The target is the tRNA threonylcarbamoyladenosine biosynthesis protein TsaE, from Pseudomonadota.

Target sequence: MSLKQVFTCEAQLTAFAAKIAMILVSGDVVYLRGELGTGKTTFARAIIQQMGRVDSVTSPTFTLIETYDLNEVLVAHLDLYRIESEAEMEGVGLRDYLDGDWICLIEWPDRAPGMLPDPDLTIDLAYEGKGRSAVLVVTERLADRADWLK

Starting minibinder sequence: MGVEEALREAVKEILRIPRFRRVFLMAYKKGIEEGDEEKLMRKLFMIMKKSLKGHLRKKGVTLSDEELKRHFMEAAPFVLEQLRRYAEQ

The two are predicted to dock like this:
């Protein structure tokens, strides 16, 4: 299933990300794709902030991963932009986050081909005129929940 | 604790989480309208499988995907009764 949204401002993008946050459950794997500056980190931040009270959300661009215990859900936020080797990816310890207790948000998933789980949701962010667009691709696991976004 | 008991406890634990409960109730209500219980149970399994595996592992139970699906589908009366009770609240 595929769904497209267009945003004319950041507030619309973050509002849509908050809607995405409402349909995610533990065990969901979300891929965030798009060029630099399309809003991947802003989108991920909005998801995390909707799920719980967080004073700030630190970008994992340099640390590769940041984790959040949001009381009712655990979130792992990965940014693979700077990944340089399979050894570095193994050092992230992603398997620890695939046990069903975590929501995983993965920016730049194409930097680690063959090393990631299949996504439940892929969000492709792109420039669209002066704004942005998001194309969502959902799997069977998330398809019924995605209907709530319509 | 036996496998069936551990599974039932895991289902109850997951459904106490408001985020999971809301999602499962939405799937349940839609499935009731469609009238196909087996299809509904397969959809619920798809949503719950990863969390079930995690909760069962904490109880010392590890099952293949096929074994887990079989036990979950066999627990349909229990699972649907849990969801029915929440839907009436």
């Amino acid at each position: 299933m595929s769904l497209k949204q267009v945003f004319t401002c950041e507030a619309q993008l973050t509002a849509f990300a908050a809607k995405i946050a409402m349909i995610l459950v533990s065990g969901d794997v979300v891929y965030l794709r798009g060029e630099l500056g399309t809003g991947k980190t802003t989108f991920a931040r909005a998801i995390i902030q909707q799920m719980g009270r967080v004073d700030s959300v630190t970008s994992p661009t340099f640390t590769l991963i940041e984790t959040y215990d949001l009381n009712e859900v655990l979130v792992a936020h990965l940014d693979l932009y700077r990944i340089e080797s399979e050894a570095e990816m193994e050092g992230v310890g992603l398997r620890d986050y695939l046990d069903g207790d975590w929501i995983c948000l993965i920016e730049w998933p194409d930097r680690a081909p063959g090393m990631l789980p299949d996504p439940d949701l892929t969000i492709d962010l792109a420039y669209e005129g002066k704004g942005r667009s998001a194309v969502l691709v959902v799997t069977e696991r998330l398809a019924d929940r995605a209907d709530w976004l319509k | 604790m036996g496998v069936e008991e551990a599974l039932r406890e895991a289902v109850k634990e997951i459904l106490r989480i408001p985020r999971f409960r809301r999602v499962f109730l939405m799937a349940y209500k839609k499935g009731i309208e469609e009238g196909d219980e087996e299809k509904l149970m397969r959809k619920l399994f798809m949503i719950m499988k990863k969390s079930l595996k995690g909760h069962l592992r904490k109880k010392g139970v590890t099952l293949s995907d096929e074994e887990l699906k079989r036990h979950f589908m066999e627990a349909a009366p229990f699972v649907l009764e849990q969801l029915r009770r929440y839907a009436e609240q």

All structures and outcomes here are computed predictions, and none has been measured.

The first mutant is R19N, and it pushes predicted binding sharply upward. The binder's Arg19, on helix 2, hydrogen-bonds to the target backbone at Ala21 and Leu24 and lies against Val25 and Met51. Asn19 keeps the Leu24 bond and touches the target's Val73, while the binder's Ala27 and Lys30 come against the target's Trp148. The shorter side chain may let the helix settle better, even though salt bridges are lost elsewhere. This mutant becomes the parent, the design on which further substitutions are made.

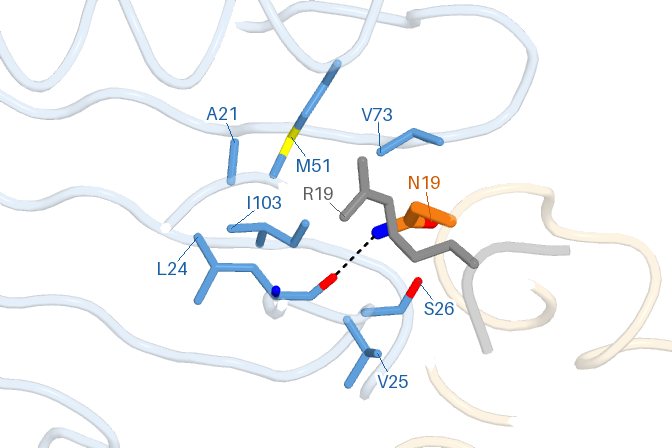
R19N, with the old side chain in gray, the new in orange, and target residues including Ala21, Leu24 and Val73 in blue. Throughout, dashed lines are the polar contacts of just the one model drawn; the text counts only contacts that most of the models share.

With M46E, the modelled complex seems about as tightly bound as the parent. The binder's Met46, on helix 3, rests against the target's Glu140 and Arg141. Glutamate gives up that packing but keeps the hydrogen bond from its own backbone to Arg141, which suggests that the methionine side chain adds little. The parent stays.

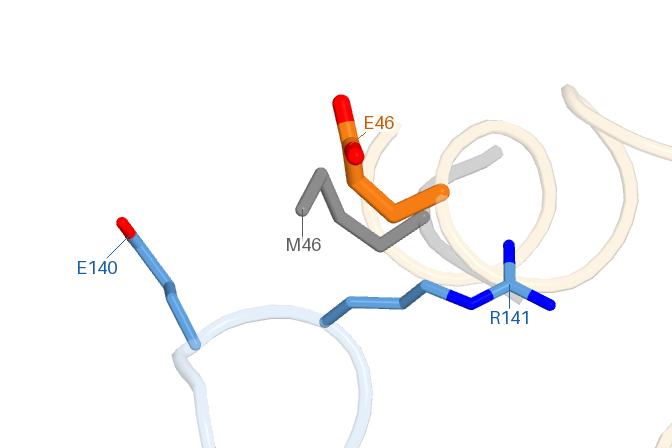
M46E beside the target's Glu140 and Arg141.

H55K is predicted to give a much better binder. On helix 3, the binder's His55 hydrogen-bonds to the target's Asp101, and lysine turns this into a salt bridge. Contacts also shift further away, with the binder's Ile17 meeting the target's Glu72 and its Phe20 meeting the target's Val73. A positive charge is a natural partner for aspartate, but this comparison cannot separate the salt bridge from the wider rearrangement. H55K is carried forward.

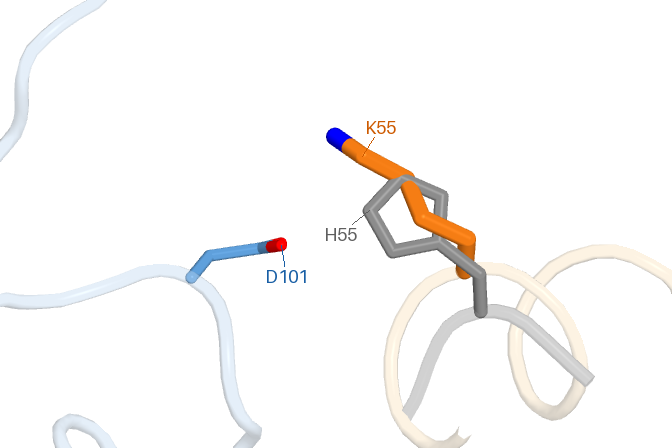
H55K beside the target's Asp101.

Basically, F20I/K55E leaves predicted binding where it is. The binder's Ile20 keeps phenylalanine's contacts with the target's Val25 and Val73 but no longer reaches Ser26 or Ile103. Glu55 on the binder replaces the salt bridge with a negative charge near the target's Asp101. Either the substitutions offset each other or that charge pairing matters less than it first appears. Neither is kept.

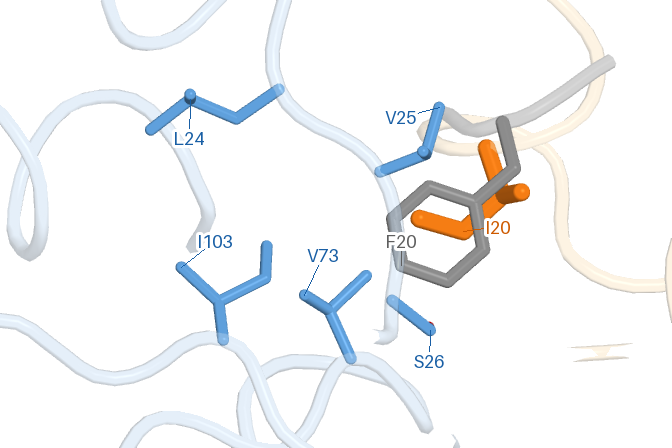
F20I among the target's Val25, Ser26, Val73 and Ile103.

With M26R/M73F, the complex is predicted to hold together about as well as before. The binder's Arg26 lies on the target's Trp148 just as Met26 does, plausibly because both have long side chains that can rest on an aromatic ring. Binder position 73, on helix 4, has no lasting contact with the target as either residue. The parent is unchanged.

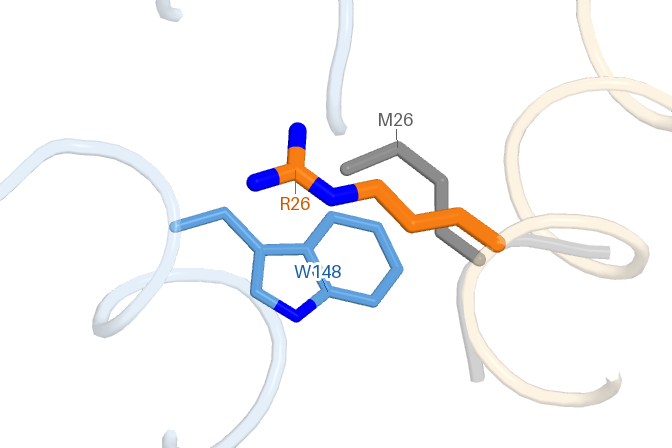
M26R next to the target's Trp148.

F20S is probably a neutral change, by the prediction. The binder's Phe20 covers the target's Val25, Ser26, Val73 and Ile103, whereas serine only grazes Val25 and Ser26. Meanwhile the binder's Asn19 and Ser51 regain hydrogen bonds to the target backbone at Leu24 and Gly100. The ring seems dispensable, perhaps because these shifts compensate, but serine is not adopted.

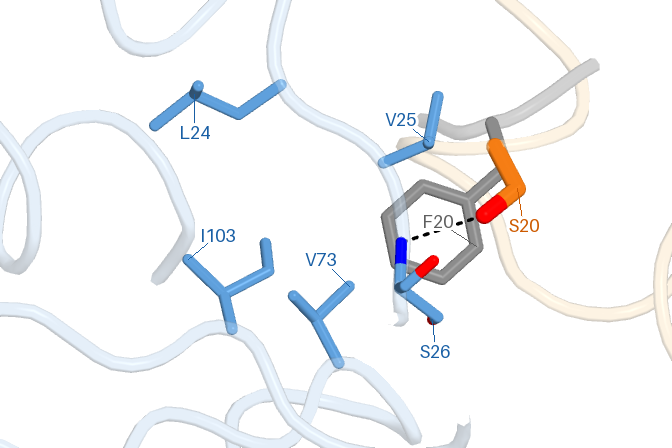
F20S with the target's Val25, Ser26, Val73 and Ile103.

K50G pushes predicted binding steeply downward. From helix 3, the binder's Lys50 lies along the target's Gly27 and Arg141, hydrogen-bonds to the Gly27 backbone and forms a salt bridge with Asp120. Glycine has no side chain and only brushes this surface. The vacated space is a likely cause, and glycine's flexibility may also weaken the helix. The parent keeps its lysine.

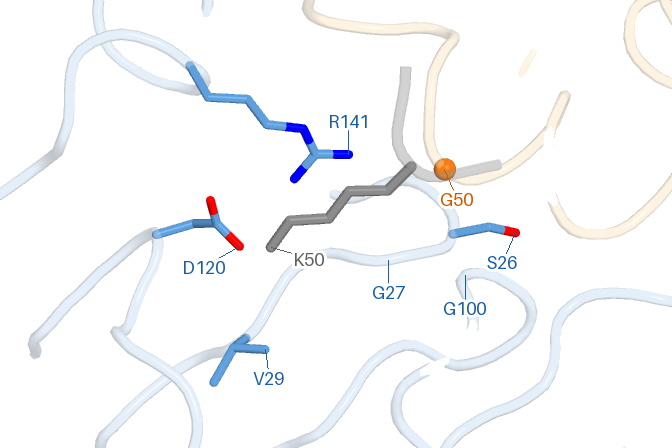
K50G near the target's Gly27, Asp120 and Arg141.

With K50M, the modelled complex seems just as tightly bound. Methionine loses the hydrogen bond and the salt bridge, but still lies against the target's Gly27 and Arg141, and it removes a positive charge from beside that arginine. Set against glycine, this suggests that a long, helix-friendly side chain matters more here than charge does. The parent stands.

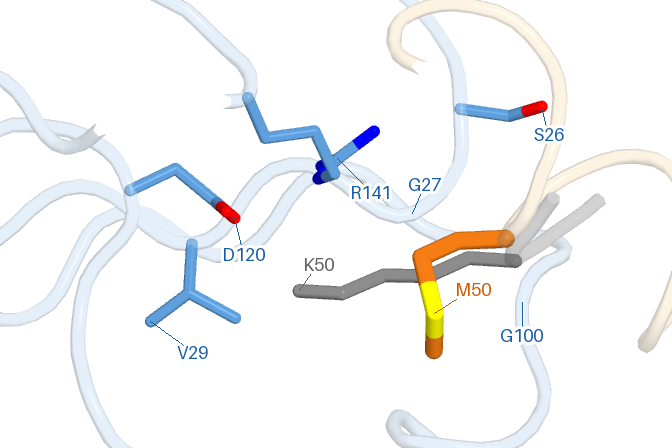
K50M near the target's Gly27, Asp120 and Arg141.

F20D/A27F is expected to make a better binder. The binder's Asp20 gives up contact with the target's Val73 and Ile103 but hydrogen-bonds to both the backbone and the side chain of Ser26, a good role for a short carboxylate. Further along helix 2, where Ala27 touches only the target's Trp148, Phe27 also reaches Asp144 and Arg145. Either the polar pairing or the broader packing could be responsible, since they arrive together. Both pass into the new parent.

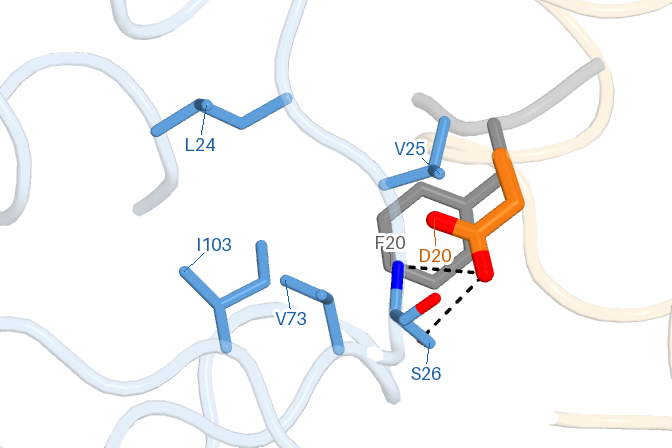
F20D beside the target's Val25, Ser26 and Val73.

Basically, F27L/K55R moves computed binding neither up nor down. The binder's Leu27 retains the target's Trp148 while losing Asp144 and Arg145, and its Arg55 preserves the salt bridge to the target's Asp101. Each substitution keeps the general character of its position, hydrophobic or positive, which may explain the tolerance. Neither is carried forward.

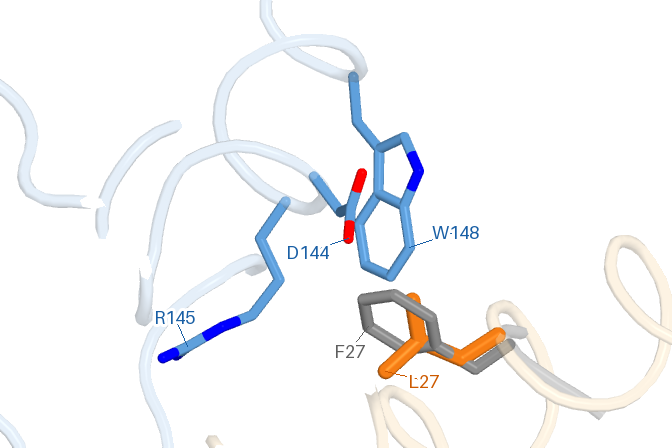
F27L with the target's Asp144, Arg145 and Trp148.

With V23E, the predicted complex seems more loosely bound. The binder's Val23, on helix 2, nestles among the target's Val25, Arg145 and Trp148. Glutamate keeps Val25 and Trp148 and trades Arg145 for the target's Ile23, but forms no salt bridge. The likely cost is placing an unpaired charge in largely hydrophobic surroundings. Valine stays.

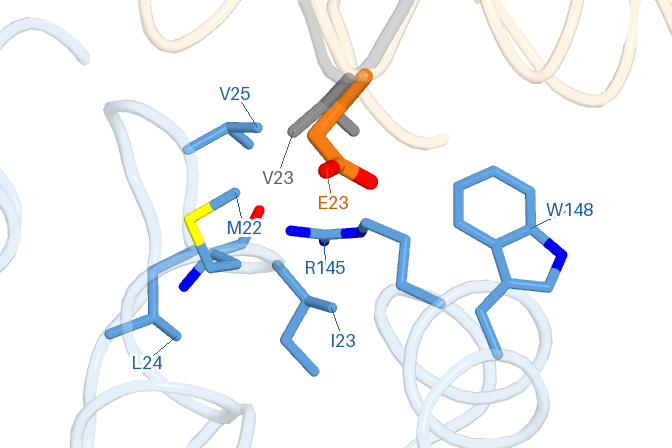
V23E among the target's Ile23, Val25, Arg145 and Trp148.

D20N is predicted to be roughly neutral. Like aspartate, the binder's Asn20 hydrogen-bonds to the backbone and side chain of the target's Ser26, although its packing against Val25 and Ser26 falls away. An amide can accept hydrogen bonds much as a carboxylate does, so the negative charge appears unnecessary. The parent retains Asp20.

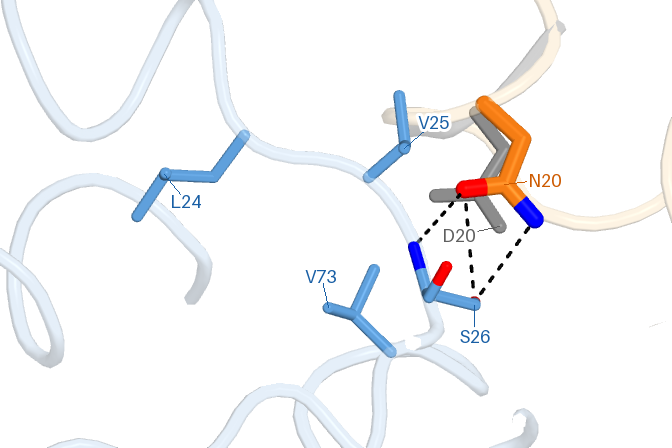
D20N beside the target's Val25 and Ser26.

K50R leaves expected binding essentially level. Arginine reproduces lysine's interactions with the target, including the hydrogen bond to the Gly27 backbone, the packing against Gly27 and Arg141, and the salt bridge to Asp120. This fits the idea that the site accepts several long side chains, and the parent is unchanged.

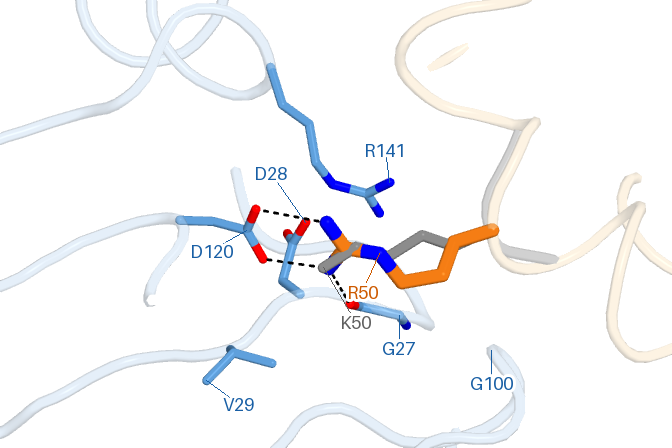
K50R near the target's Gly27, Asp120 and Arg141.

With K58E, the modelled complex seems no tighter and no looser. The binder's Lys58, on helix 3, forms salt bridges with the target's Asp99 and Asp101, and glutamate puts a like charge beside both. The contacts do not explain why this goes unpenalized, though water may screen the charges. Lys58 remains.

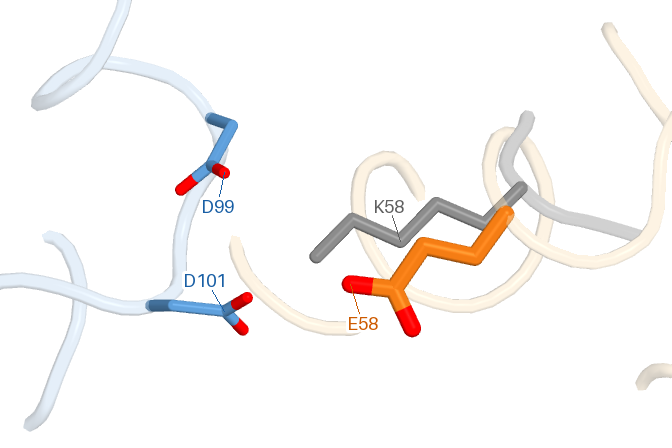
K58E beside the target's Asp99 and Asp101.

F27M comes out as a probably neutral change in predicted affinity. The binder's Met27 stays on the target's Trp148 but lets go of Asp144 and Arg145, while its Ile47 picks up contact with that arginine. As with leucine, a nonaromatic hydrophobic side chain seems sufficient. The parent keeps phenylalanine.

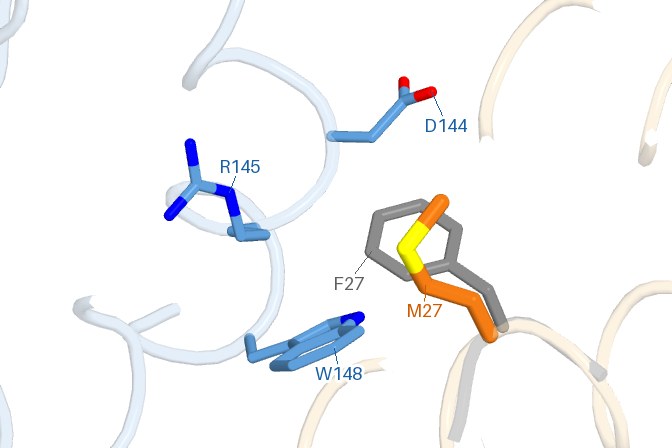
F27M with the target's Asp144, Arg145 and Trp148.

Basically, K43R/S51Y pushes predicted binding downward. Both positions lie on the binder's helix 3. Arg43 keeps lysine's salt bridge to the target's Asp144 but loses the packing against it. Tyr51 exchanges serine's hydrogen bond to the target's Gly100 backbone for bulkier contact with Ser26, Gly100 and Asp101. The ring may crowd a spot suited to a small residue, but the loss cannot be assigned to either substitution alone. Both are dropped.

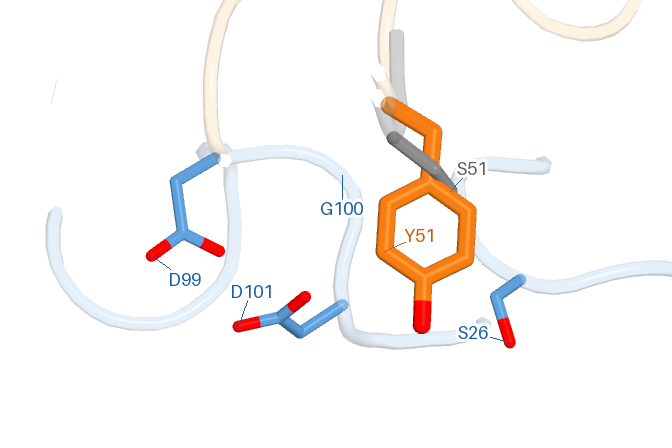
S51Y near the target's Ser26, Gly100 and Asp101.

With K55N, the computed complex seems as tightly bound as the parent. The binder's Asn55 loses the salt bridge to the target's Asp101 and makes no persistent contact in its place, while its Ile47 gains the target's Val25 and Arg145. Together with the mutant containing K55E, this suggests that the earlier gain from H55K owes more to removing histidine, or to the accompanying rearrangement, than to the salt bridge. Lysine is retained.

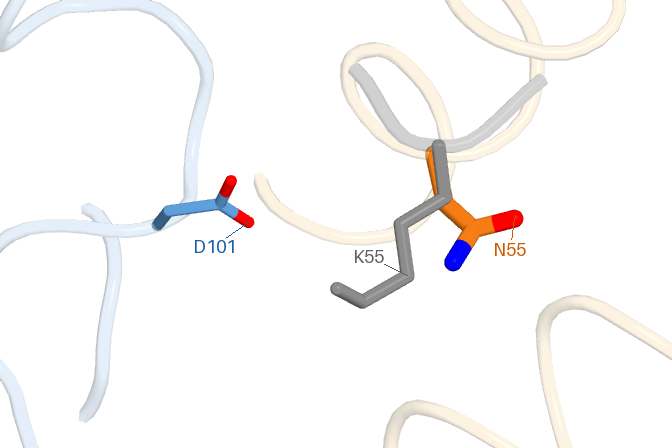
K55N beside the target's Asp101.

F27I is expected to make little difference to binding. The binder's Ile27 touches the target's Trp148 without reaching Asp144 or Arg145, and its Ile47 again meets the target's Val25 and Arg145. Leucine, methionine and isoleucine all keep the tryptophan contact, so phenylalanine's extra reach appears optional. The parent stays as it is.

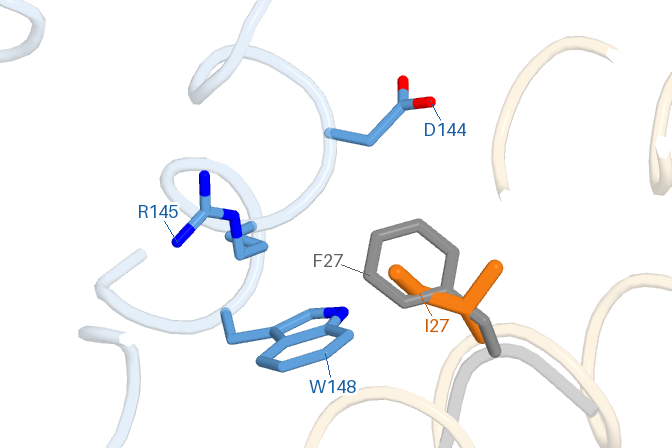
F27I with the target's Asp144, Arg145 and Trp148.

V23Y drives predicted binding far downward. Like valine, the binder's Tyr23 touches the target's Val25, Arg145 and Trp148, and it even adds a hydrogen bond to the Arg145 backbone. However, the binder's Phe27 loses the target's Arg145 and Trp148, and its Ile17 loses the target's Val73. The large ring probably props helix 2 away from the surface, costing more than the new bond returns. The substitution is discarded.

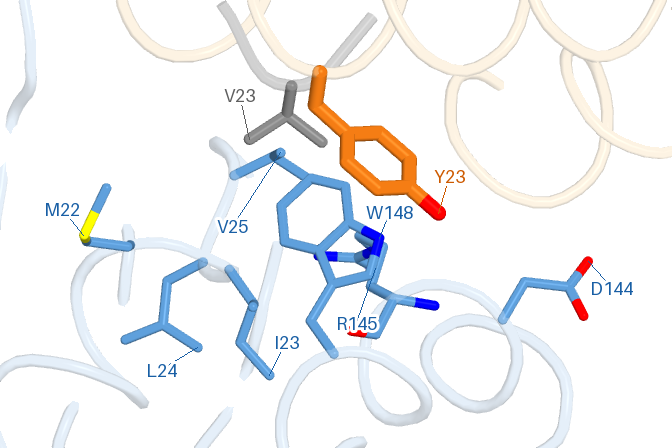
V23Y among the target's Val25, Arg145 and Trp148.

The highest-ranked design in the series is R19N/F20D/A27F/H55K. It is predicted to bind far better than the starting minibinder, and its interface is modelled with confidence.

Final sequence: MGVEEALREAVKEILRIPNDRRVFLMFYKKGIEEGDEEKLMRKLFMIMKKSLKGKLRKKGVTLSDEELKRHFMEAAPFVLEQLRRYAEQ

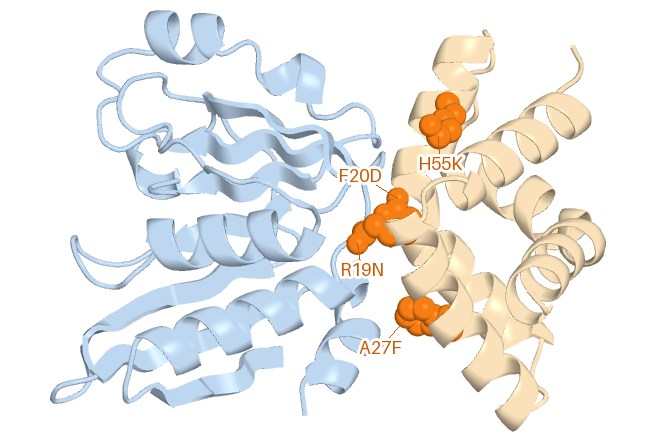
The whole final complex, with the target in pale blue, the binder in pale orange, and the side chains that differ from the start as orange spheres.

Against TsaE, the predictions favor a binder that lays helix 2 across the target's Val25, Ser26 and Trp148, and helix 3 across Gly27, Gly100 and Arg141. On the binder's helix 2, they prefer asparagine to arginine at position 19 and a compact hydrophobic valine at 23. They also favor a short hydrogen-bonding residue at 20, aspartate or asparagine, combined with a sizeable hydrophobic one at 27, which need not be aromatic. The separate contributions of that pair are unresolved.

On the binder's helix 3, the predictions call for a long side chain at position 50, where lysine, arginine and methionine serve about equally. Lysine is preferred to histidine at 55, yet the salt bridges from 55 and 58 to the target's acidic loop appear dispensable. The changes to avoid are a negative charge or a bulky ring at 23, glycine at 50, and the combination of arginine at 43 with tyrosine at 51.